Q: The target is a DinB family protein from a Chloroflexota bacterium, with this sequence: MPLWGEVFSRVGLRLIYNRKHAHCKDPPMTQPNTYTLRLLRAQAHQLSHELALMPAEAMLWKPAPEEWSVHECLTHLRDIERQVFLVRITRVIKEDTPHLPFFDEAAYHKEHWNPDEPIQNILADFVAARAAEVSLLESADWSRTGVHATRGPISLGWLADYTAGHSWEHLSQIMRVRLYHATKKG

The starting minibinder is: MSRFFGRFFDLLNSDDLDEDDFWRLIAFFMTFLYMLEEDGDDDDDDGEFSREIFRQFRRFLRRFAKKNPEEFERYFSVFLRELDADFDF

Predicted structure:
């Protein structure tokens, strides 16, 4: 079917074309983005499932000395969700254009990572923070803004997308570590 | 449409994906499956979009397998087993 490749390319190009003309400087949306909210909820379910697939001995396993274990990735996800995203989302909704200070993620992790913390406690903290964020976002004006220390003005919609992106990065990291462990020889 | 989907399509169309990009694509596809399961049955608006996501991801897997046959064999059976256990295809 020689025309299938052309039709398929036009569909893919149309989706990419629409996305390439919509970038971070577009006017902020006022209404919540339904797909962003659905993705934020789905990520919590995905994280819970990924952890349920792992044996206990795999949680602190590292693929290499310089890489994080699942426990470290999960701790970081929880810490940033609670200390940064929930705080920033709450403040942008409740305050008028708040200043959003820099947060030193690496320093926080170094100071607070506890390898003895039960995985289920860390997961419960993340799930609760995500649920609180989604609840706030569902009824908020997404065009509301705050001023980020290094990025300047950012919208609530930008924060919602950034929250999803941060979780995407670390979910990919967790999946890699889990599957490396599951497929290693020996 | 969310910036999240835009980043997914940008990765799918990249000529030179590294290993981190592979795991980003896998993680995104799994998130998308959980999103669909959360909402229950298909409606008319999601059906065409979902079929396009599946089509693009299947094309990606074929390209990846051709370029990286050992990595594909290592992860693909585990990945498929987990999909089969979690989702009805």
């Amino acid at each position: 079917m020689p025309l299938w490749g052309e039709v398929f390319s036009r569909v893919g190009l149309r989706l990419i074309y629409n996305r390439k003309h919509a970038h971070c400087k577009d006017p902020p949306m006022t209404q919540p983005n339904t797909y962003t909210l659905r993705l934020l909820r789905a990520q919590a379910h995905q994280l819970s499932h990924e952890l349920a697939l792992m044996p206990a001995e795999a949680m602190l396993w590292k693929p290499a000395p310089e890489e994080w274990s699942v426990h470290e990735c999960l701790t970081h996800l929880r810490d940033i969700e609670r200390q940064v995203f929930l705080v920033r989302i709450t403040r942008v909704i409740k305050e008028d254009t708040p200043h959003l200070p820099f947060f030193d993620e690496a320093a926080y992790h170094k100071e607070h990572w506890n390898p003895d913390e039960p995985i289920q406690n860390i997961l419960a903290d993340f799930v609760a923070a995500r649920a609180a964020e989604v609840s706030l976002l569902e009824s908020a004006d997404w065009s509301r803004t705050g001023v980020h220390a290094t990025r300047g003005p950012i919208s609530l919609g930008w924060l919602a997308d950034y929250t999803a992106g941060h979780s995407w990065e670390h979910l990919s990291q967790i999946m890699r570590v889990r599957l490396y462990h599951a497929t290693k020889k020996g | 449409m969310s910036r999240f989907f835009g980043r997914f399509f940008d990765l799918l169309n990249s000529d030179d994906l590294d290993e981190d990009d592979f795991w980003r694509l896998i993680a995104f596809f799994m998130t998308f499956l959980y999103m669909l399961e959360e909402d229950g049955d298909d409606d008319d608006d999601d059906g065409e979009f979902s079929r396009e996501i599946f089509r693009q991801f299947r094309r990606f897997l074929r390209r990846f397998a051709k370029k990286n046959p050992e990595e594909f064999e290592r992860y693909f059976s585990v990945f498929l087993r987990e999909l089969d256990a979690d989702f009805d295809f």

A: Every structure and binding outcome discussed here is computed rather than measured.

Q: The first trial is Arg55→Lys, in the binder's third helix. What does it do?

A: Arg55 has no steady contact with the target, and predicted affinity is about the same. Lysine keeps the positive charge and makes no steady contact either. The starting design remains the baseline.

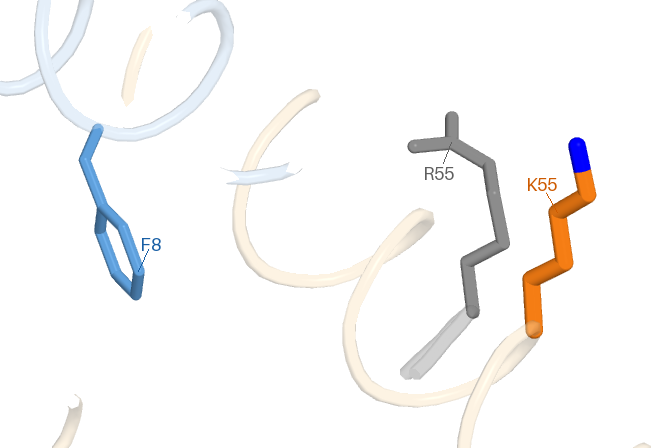
Arg55→Lys near target Phe8, with the old side chain in gray, the new one in orange and the target in blue. The close-ups each come from a single predicted structure, whose polar contacts are dashed; only those that persist from model to model count as bonds in the text.

Q: What about Arg55→Met at the same position?

A: Computed binding again holds level. Methionine also stays clear of the target, which suggests that the charge here matters little. Neither substitution is kept.

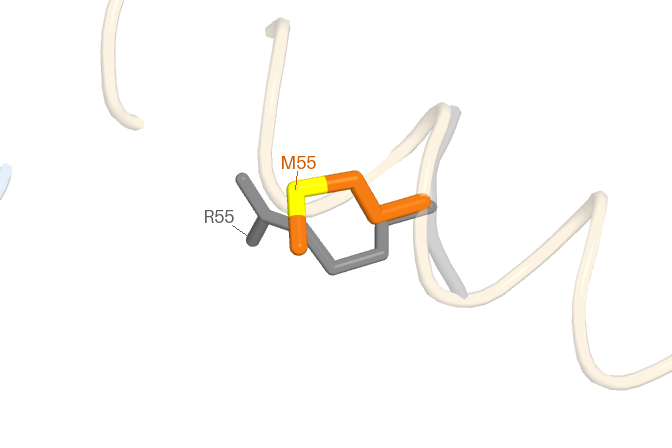
Arg55→Met, with the old binder laid onto the new pose and no target residue close enough to draw.

Q: In the second helix, binder Tyr34 rests against target Ala42, Gln46 and His49. How does Tyr34→Phe fare?

A: It is predicted to bind better and becomes the baseline. Phenylalanine keeps those contacts and adds target His45. The tyrosine hydroxyl had no hydrogen bond to the target, so removing it may let the ring settle more closely against this helix.

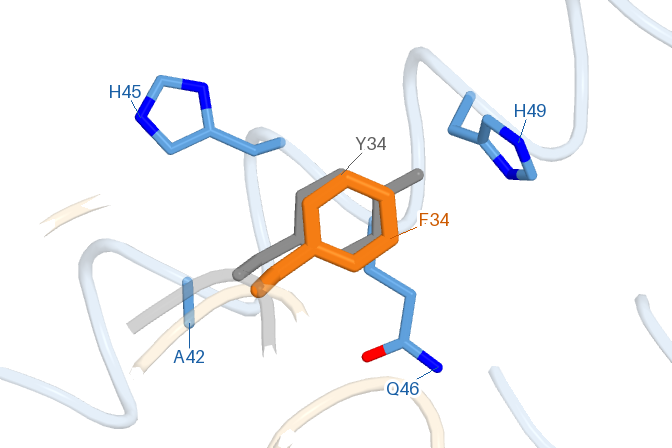
Tyr34→Phe with target Ala42, His45, Gln46 and His49.

Q: Binder Glu37, on the same helix, has no steady target contact. What follows from Glu37→Ala?

A: Predicted affinity hardly moves, so the baseline stays. Alanine makes no contact either, and the acidic side chain appears dispensable.

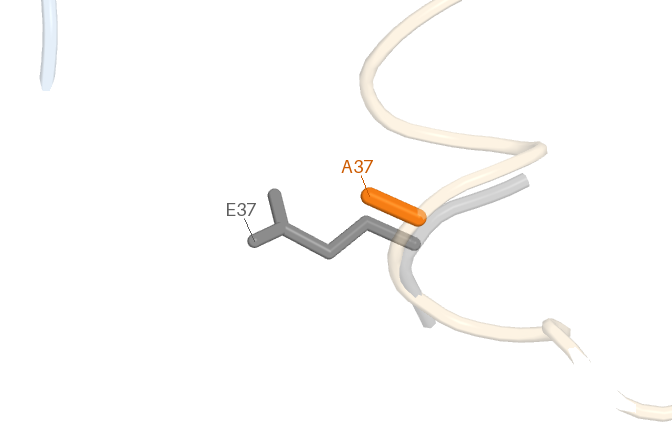
Glu37→Ala, with no target residue near enough to show.

Q: The next trial pairs Phe9→Tyr with Phe34→Ile. Phe9, in the first helix, has no steady target contact, while Phe34 lies on target Ala42, His45, Gln46 and His49.

A: Computed binding goes down, and the pair is dropped. Tyr9 packs and hydrogen-bonds with target Arg19. Ile34 touches target Trp4, Ala42 and Gln46 but loses the histidines, and binder Glu38 gives up its salt bridge to target Arg41. A branched side chain may cover this patch less well than a flat ring, though either substitution could be responsible.

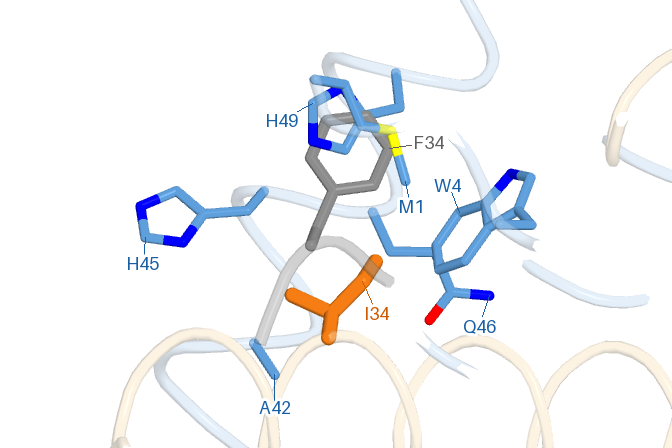
Phe34→Ile with target Met1, Trp4, Ala42, His45, Gln46 and His49.

Q: And Phe9→Leu with Asp46→Ile? Binder Asp46, in the third helix, has a hydrogen bond to target Tyr35 and a salt bridge to Arg38.

A: The design is about as likely to bind, by the model, and is not kept. Leu9 meets target Leu15, while Ile46 only grazes Arg38. Either the aspartate's polar bonds are worth little or the new nonpolar contact offsets their loss.

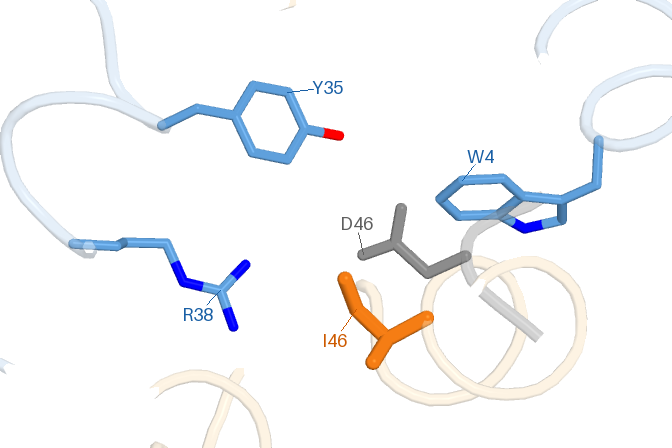
Asp46→Ile with target Trp4, Tyr35 and Arg38.

Q: In the fourth helix, binder Glu82 touches target Leu53 and forms a salt bridge with Arg178. What happens with Glu82→Arg?

A: It is predicted to bind worse, so glutamate stays. Arg82 finds a salt bridge with target Glu50 but also lies against the positive Arg178. Trading attraction for repulsion there probably costs more than the new pairing returns.

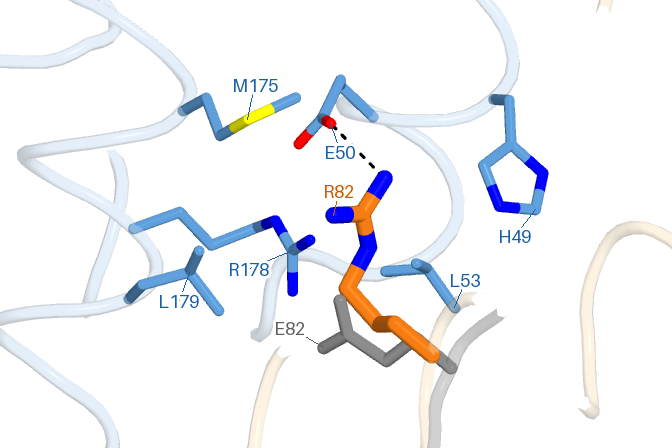
Glu82→Arg with target His49, Glu50, Leu53, Met175, Arg178 and Leu179.

Q: What does Phe34→Ser do to the patch that the binder's ring covers, from target Ala42 to His49?

A: Predicted affinity is lower, and the baseline keeps Phe34. Serine only brushes target Ala42, His45 and Gln46, and no longer reaches His49. This lone substitution supports the idea that the patch needs a broad side chain.

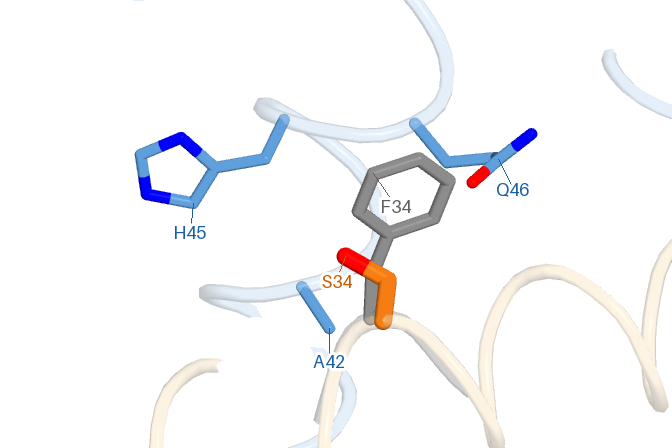
Phe34→Ser with target Ala42, His45 and Gln46, the old binder laid onto the new pose.

Q: Binder Arg3, in the first helix, forms a salt bridge with target Asp161. How about Arg3→Gln?

A: Computed binding is essentially unchanged, and the substitution is left out. Glutamine hydrogen-bonds to the same aspartate, so a neutral polar partner seems to serve as well as a charged one.

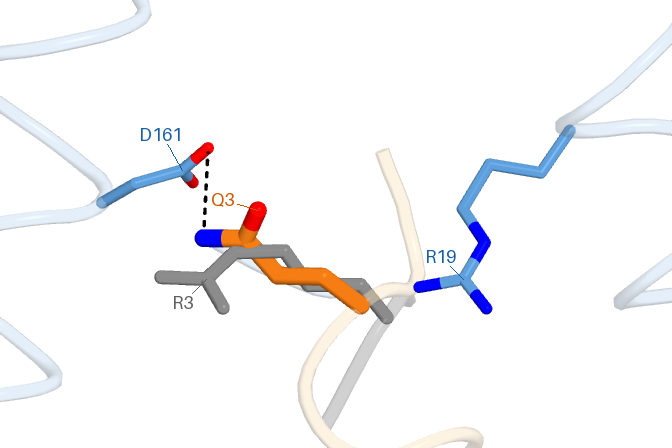
Arg3→Gln with target Arg19 and Asp161.

Q: Binder Glu19, in the second helix, leans on target Arg176 and hydrogen-bonds to Tyr180. What comes of Glu19→Leu?

A: It is predicted to bind about as well, and the baseline stands. Leucine makes only glancing contact with Tyr180. The lost bond may be minor, or offset by the hydrogen bonds that binder Ser2 gains to target Thr36 and Asp161 as the pose shifts.

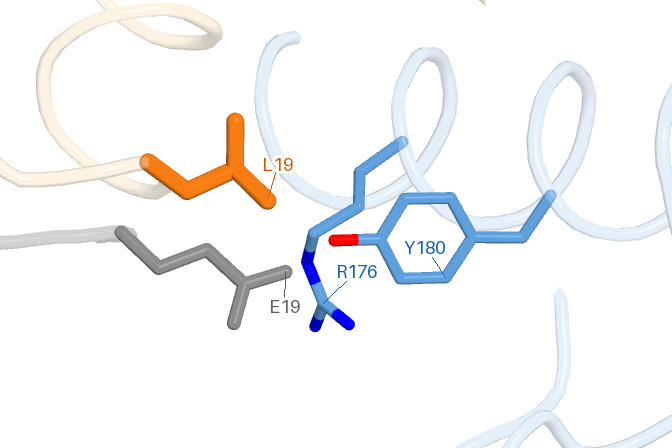
Glu19→Leu with target Arg176 and Tyr180.

Q: Binder Glu48, in the third helix, has no steady target contact. Does Glu48→His change anything?

A: Predicted affinity stays level. Histidine finds no lasting partner either, which probably explains the indifference, and it is not adopted.

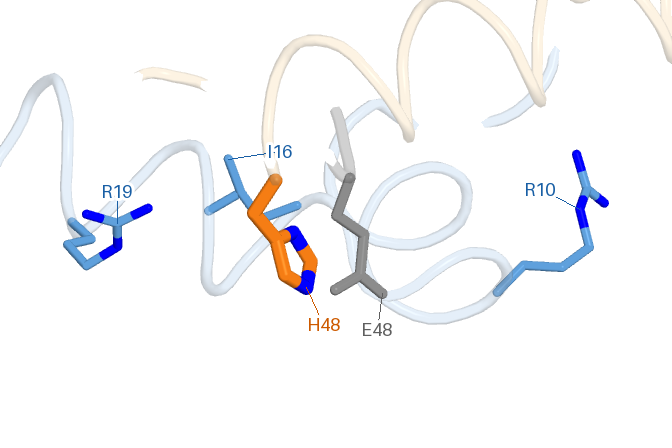
Glu48→His with target Arg10, Ile16 and Arg19.

Q: Its neighbor Phe49 also lacks a steady target contact. What about Phe49→Ile?

A: The design is less likely to bind, by the model, so Phe49 stays. Isoleucine gains a contact with target Val11, but binder Asp46 loses its bonds to target Tyr35 and Arg38, and binder Phe28 leaves target Leu39. The ring may help position the binder's helices, although the contacts alone do not establish that.

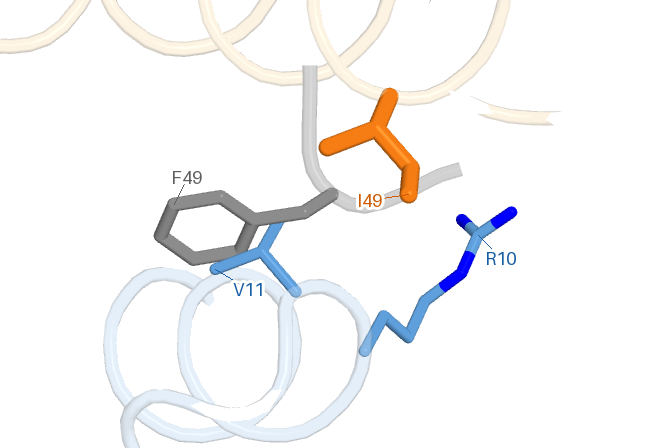
Phe49→Ile with target Arg10 and Val11.

Q: Now take Ala27→Tyr with Phe34→Gly, both in the second helix. Binder Ala27 sits against target Ser172 and has a backbone hydrogen bond with Gln46, while Phe34 covers the patch around target His45.

A: Computed binding goes down sharply, and the pair is discarded. The model cannot place this binder with confidence, so no new contacts can be described. Tyrosine may crowd a snug site, while glycine removes the ring and tends to destabilize helices. Their effects cannot be separated.

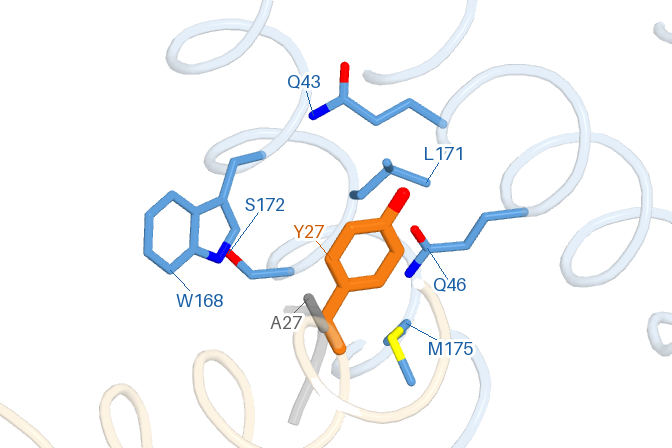
Ala27→Tyr with target Gln43, Gln46, Trp168, Leu171, Ser172 and Met175, the variant laid onto the earlier design's pose.

Q: What about Phe4→Leu with Phe72→Tyr? Binder Phe4, in the first helix, touches target Leu39, Asp161, Ala164, Gly165 and Trp168. Phe72, in the fourth, has no steady target contact.

A: Predicted affinity is higher, and both substitutions enter the baseline. Leu4 keeps those contacts except Gly165, and Tyr72 stays off the target. Binder Phe5 and Leu11 gain packing against target Leu39 and Trp168, respectively. The smaller leucine may seat the first helix better, but an indirect effect of Tyr72 cannot be excluded.

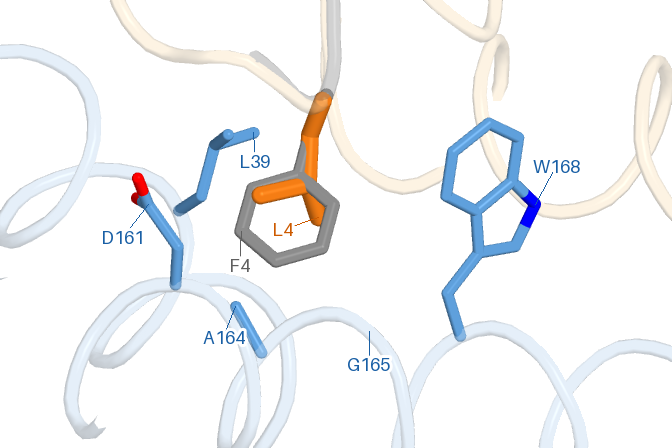
Phe4→Leu with target Leu39, Asp161, Ala164, Gly165 and Trp168, the old binder laid onto the new pose.

Q: Binder Asp45, in the third helix, has no steady target contact. How does Asp45→Glu do?

A: Computed binding stays much the same, as does the baseline. The longer acid just reaches target Lys20, apparently too loosely to matter.

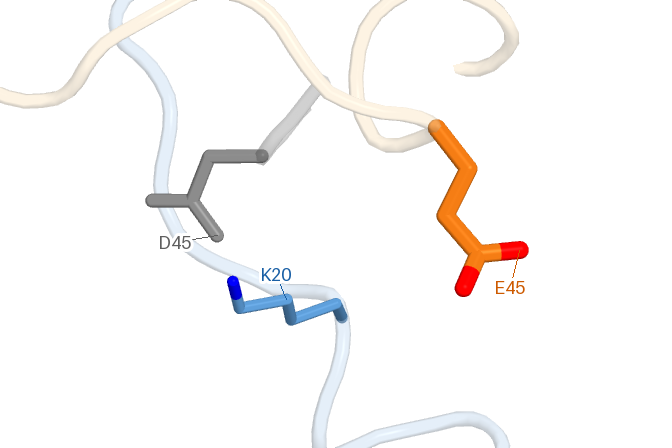
Asp45→Glu with target Lys20, the old binder laid onto the new pose.

Q: Binder Phe29, in the second helix, packs against target Phe8. What is the result of Phe29→Leu?

A: It is predicted to bind worse and is set aside. Leucine still touches target Phe8, so the contacts offer no clear explanation. An aromatic ring may simply fit against that phenylalanine better.

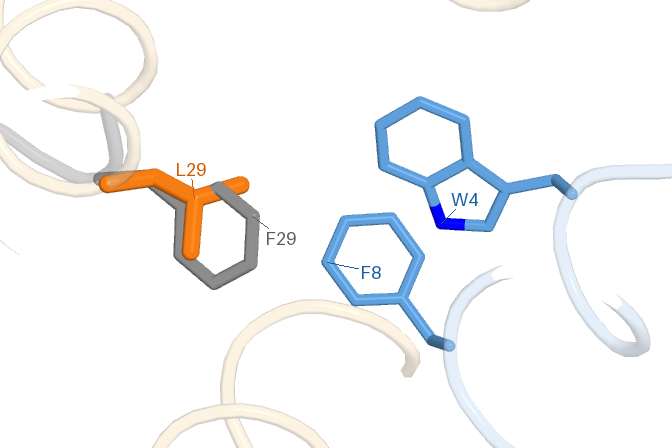
Phe29→Leu with target Trp4 and Phe8.

Q: On the same helix, binder Trp23 lies on target Ser172, Met175, Arg176 and Leu179. And Trp23→Phe?

A: The design is more likely to bind, by the model, and becomes the baseline. Phenylalanine keeps the same partners, so the gain is not explained by new contacts. The smaller ring may fit this stretch of helix more comfortably.

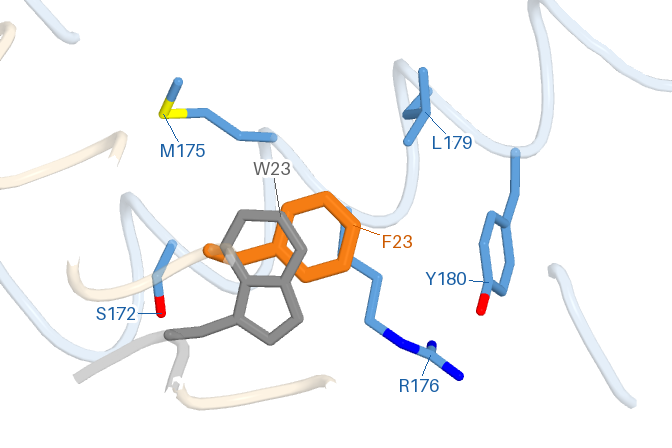
Trp23→Phe with target Ser172, Met175, Arg176, Leu179 and Tyr180.

Q: Binder Phe28, also in the second helix, touches both target Leu39 and Trp168. What does Phe28→Met do?

A: Predicted affinity is far lower, so Phe28 stays. Methionine holds Trp168 but loses Leu39. Binder Arg7 and Leu11 also come away from Trp168, and Arg7 loses its salt bridge to target Glu169. The rigid ring probably organizes this cluster in a way that a flexible chain cannot.

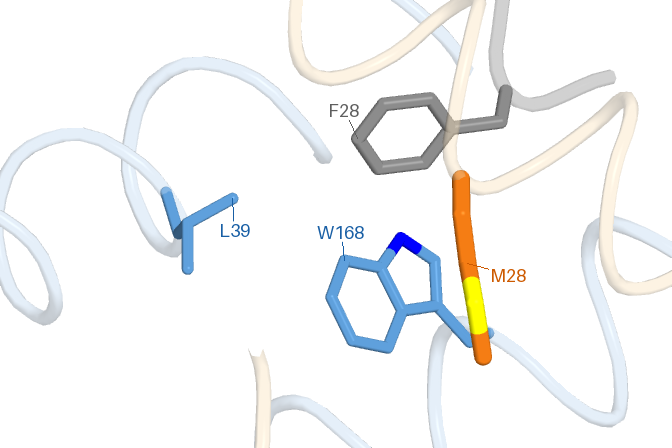
Phe28→Met with target Leu39 and Trp168.

Q: Which design is best overall?

A: The one carrying Phe4→Leu, Trp23→Phe, Tyr34→Phe and Phe72→Tyr. It is predicted to bind far better than the starting design, and its interface is modelled with confidence.

Its sequence is: MSRLFGRFFDLLNSDDLDEDDFFRLIAFFMTFLFMLEEDGDDDDDDGEFSREIFRQFRRFLRRFAKKNPEEYERYFSVFLRELDADFDF

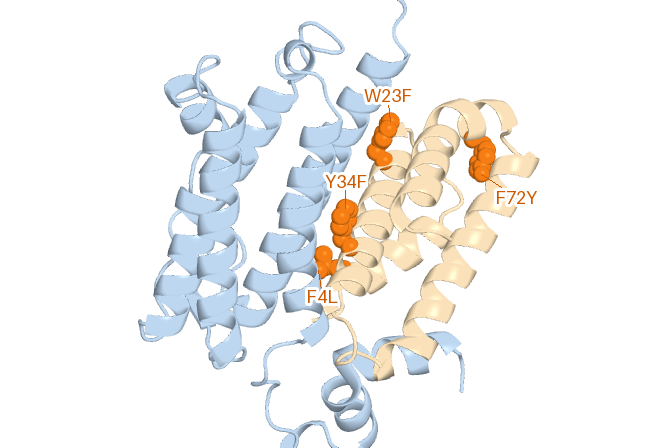
The final complex, with the target in pale blue, the binder in pale orange and the side chains that differ from the start as orange spheres.

Q: What does this target want from a binder?

A: The predictions favor well-fitted nonpolar side chains against its helices, especially phenylalanines on the binder's second helix. They favor Phe28 spanning target Leu39 and Trp168, and Phe29 over leucine beside target Phe8. Phenylalanine is also preferred to tyrosine or serine at position 34, against target Ala42, His45, Gln46 and His49, and to tryptophan at position 23, against target Ser172, Met175, Arg176 and Leu179.

Elsewhere, they favor keeping binder Phe49, which in the final design packs against target Val7, Val11 and Tyr35, and the acidic Glu82 facing target Arg178. Binder Leu4 appears to suit the site by target Leu39, Ala164 and Trp168, though it was tested only alongside Tyr72. Binder positions 3, 19, 37, 45, 48 and 55 tolerate the substitutions tried.

The predictions argue against replacing the rings at binder positions 28, 29, 34 and 49 with the nonaromatic residues tried, and against placing a positive charge beside target Arg178. Bulk at binder position 27 also looks risky, though that evidence comes only from a paired substitution.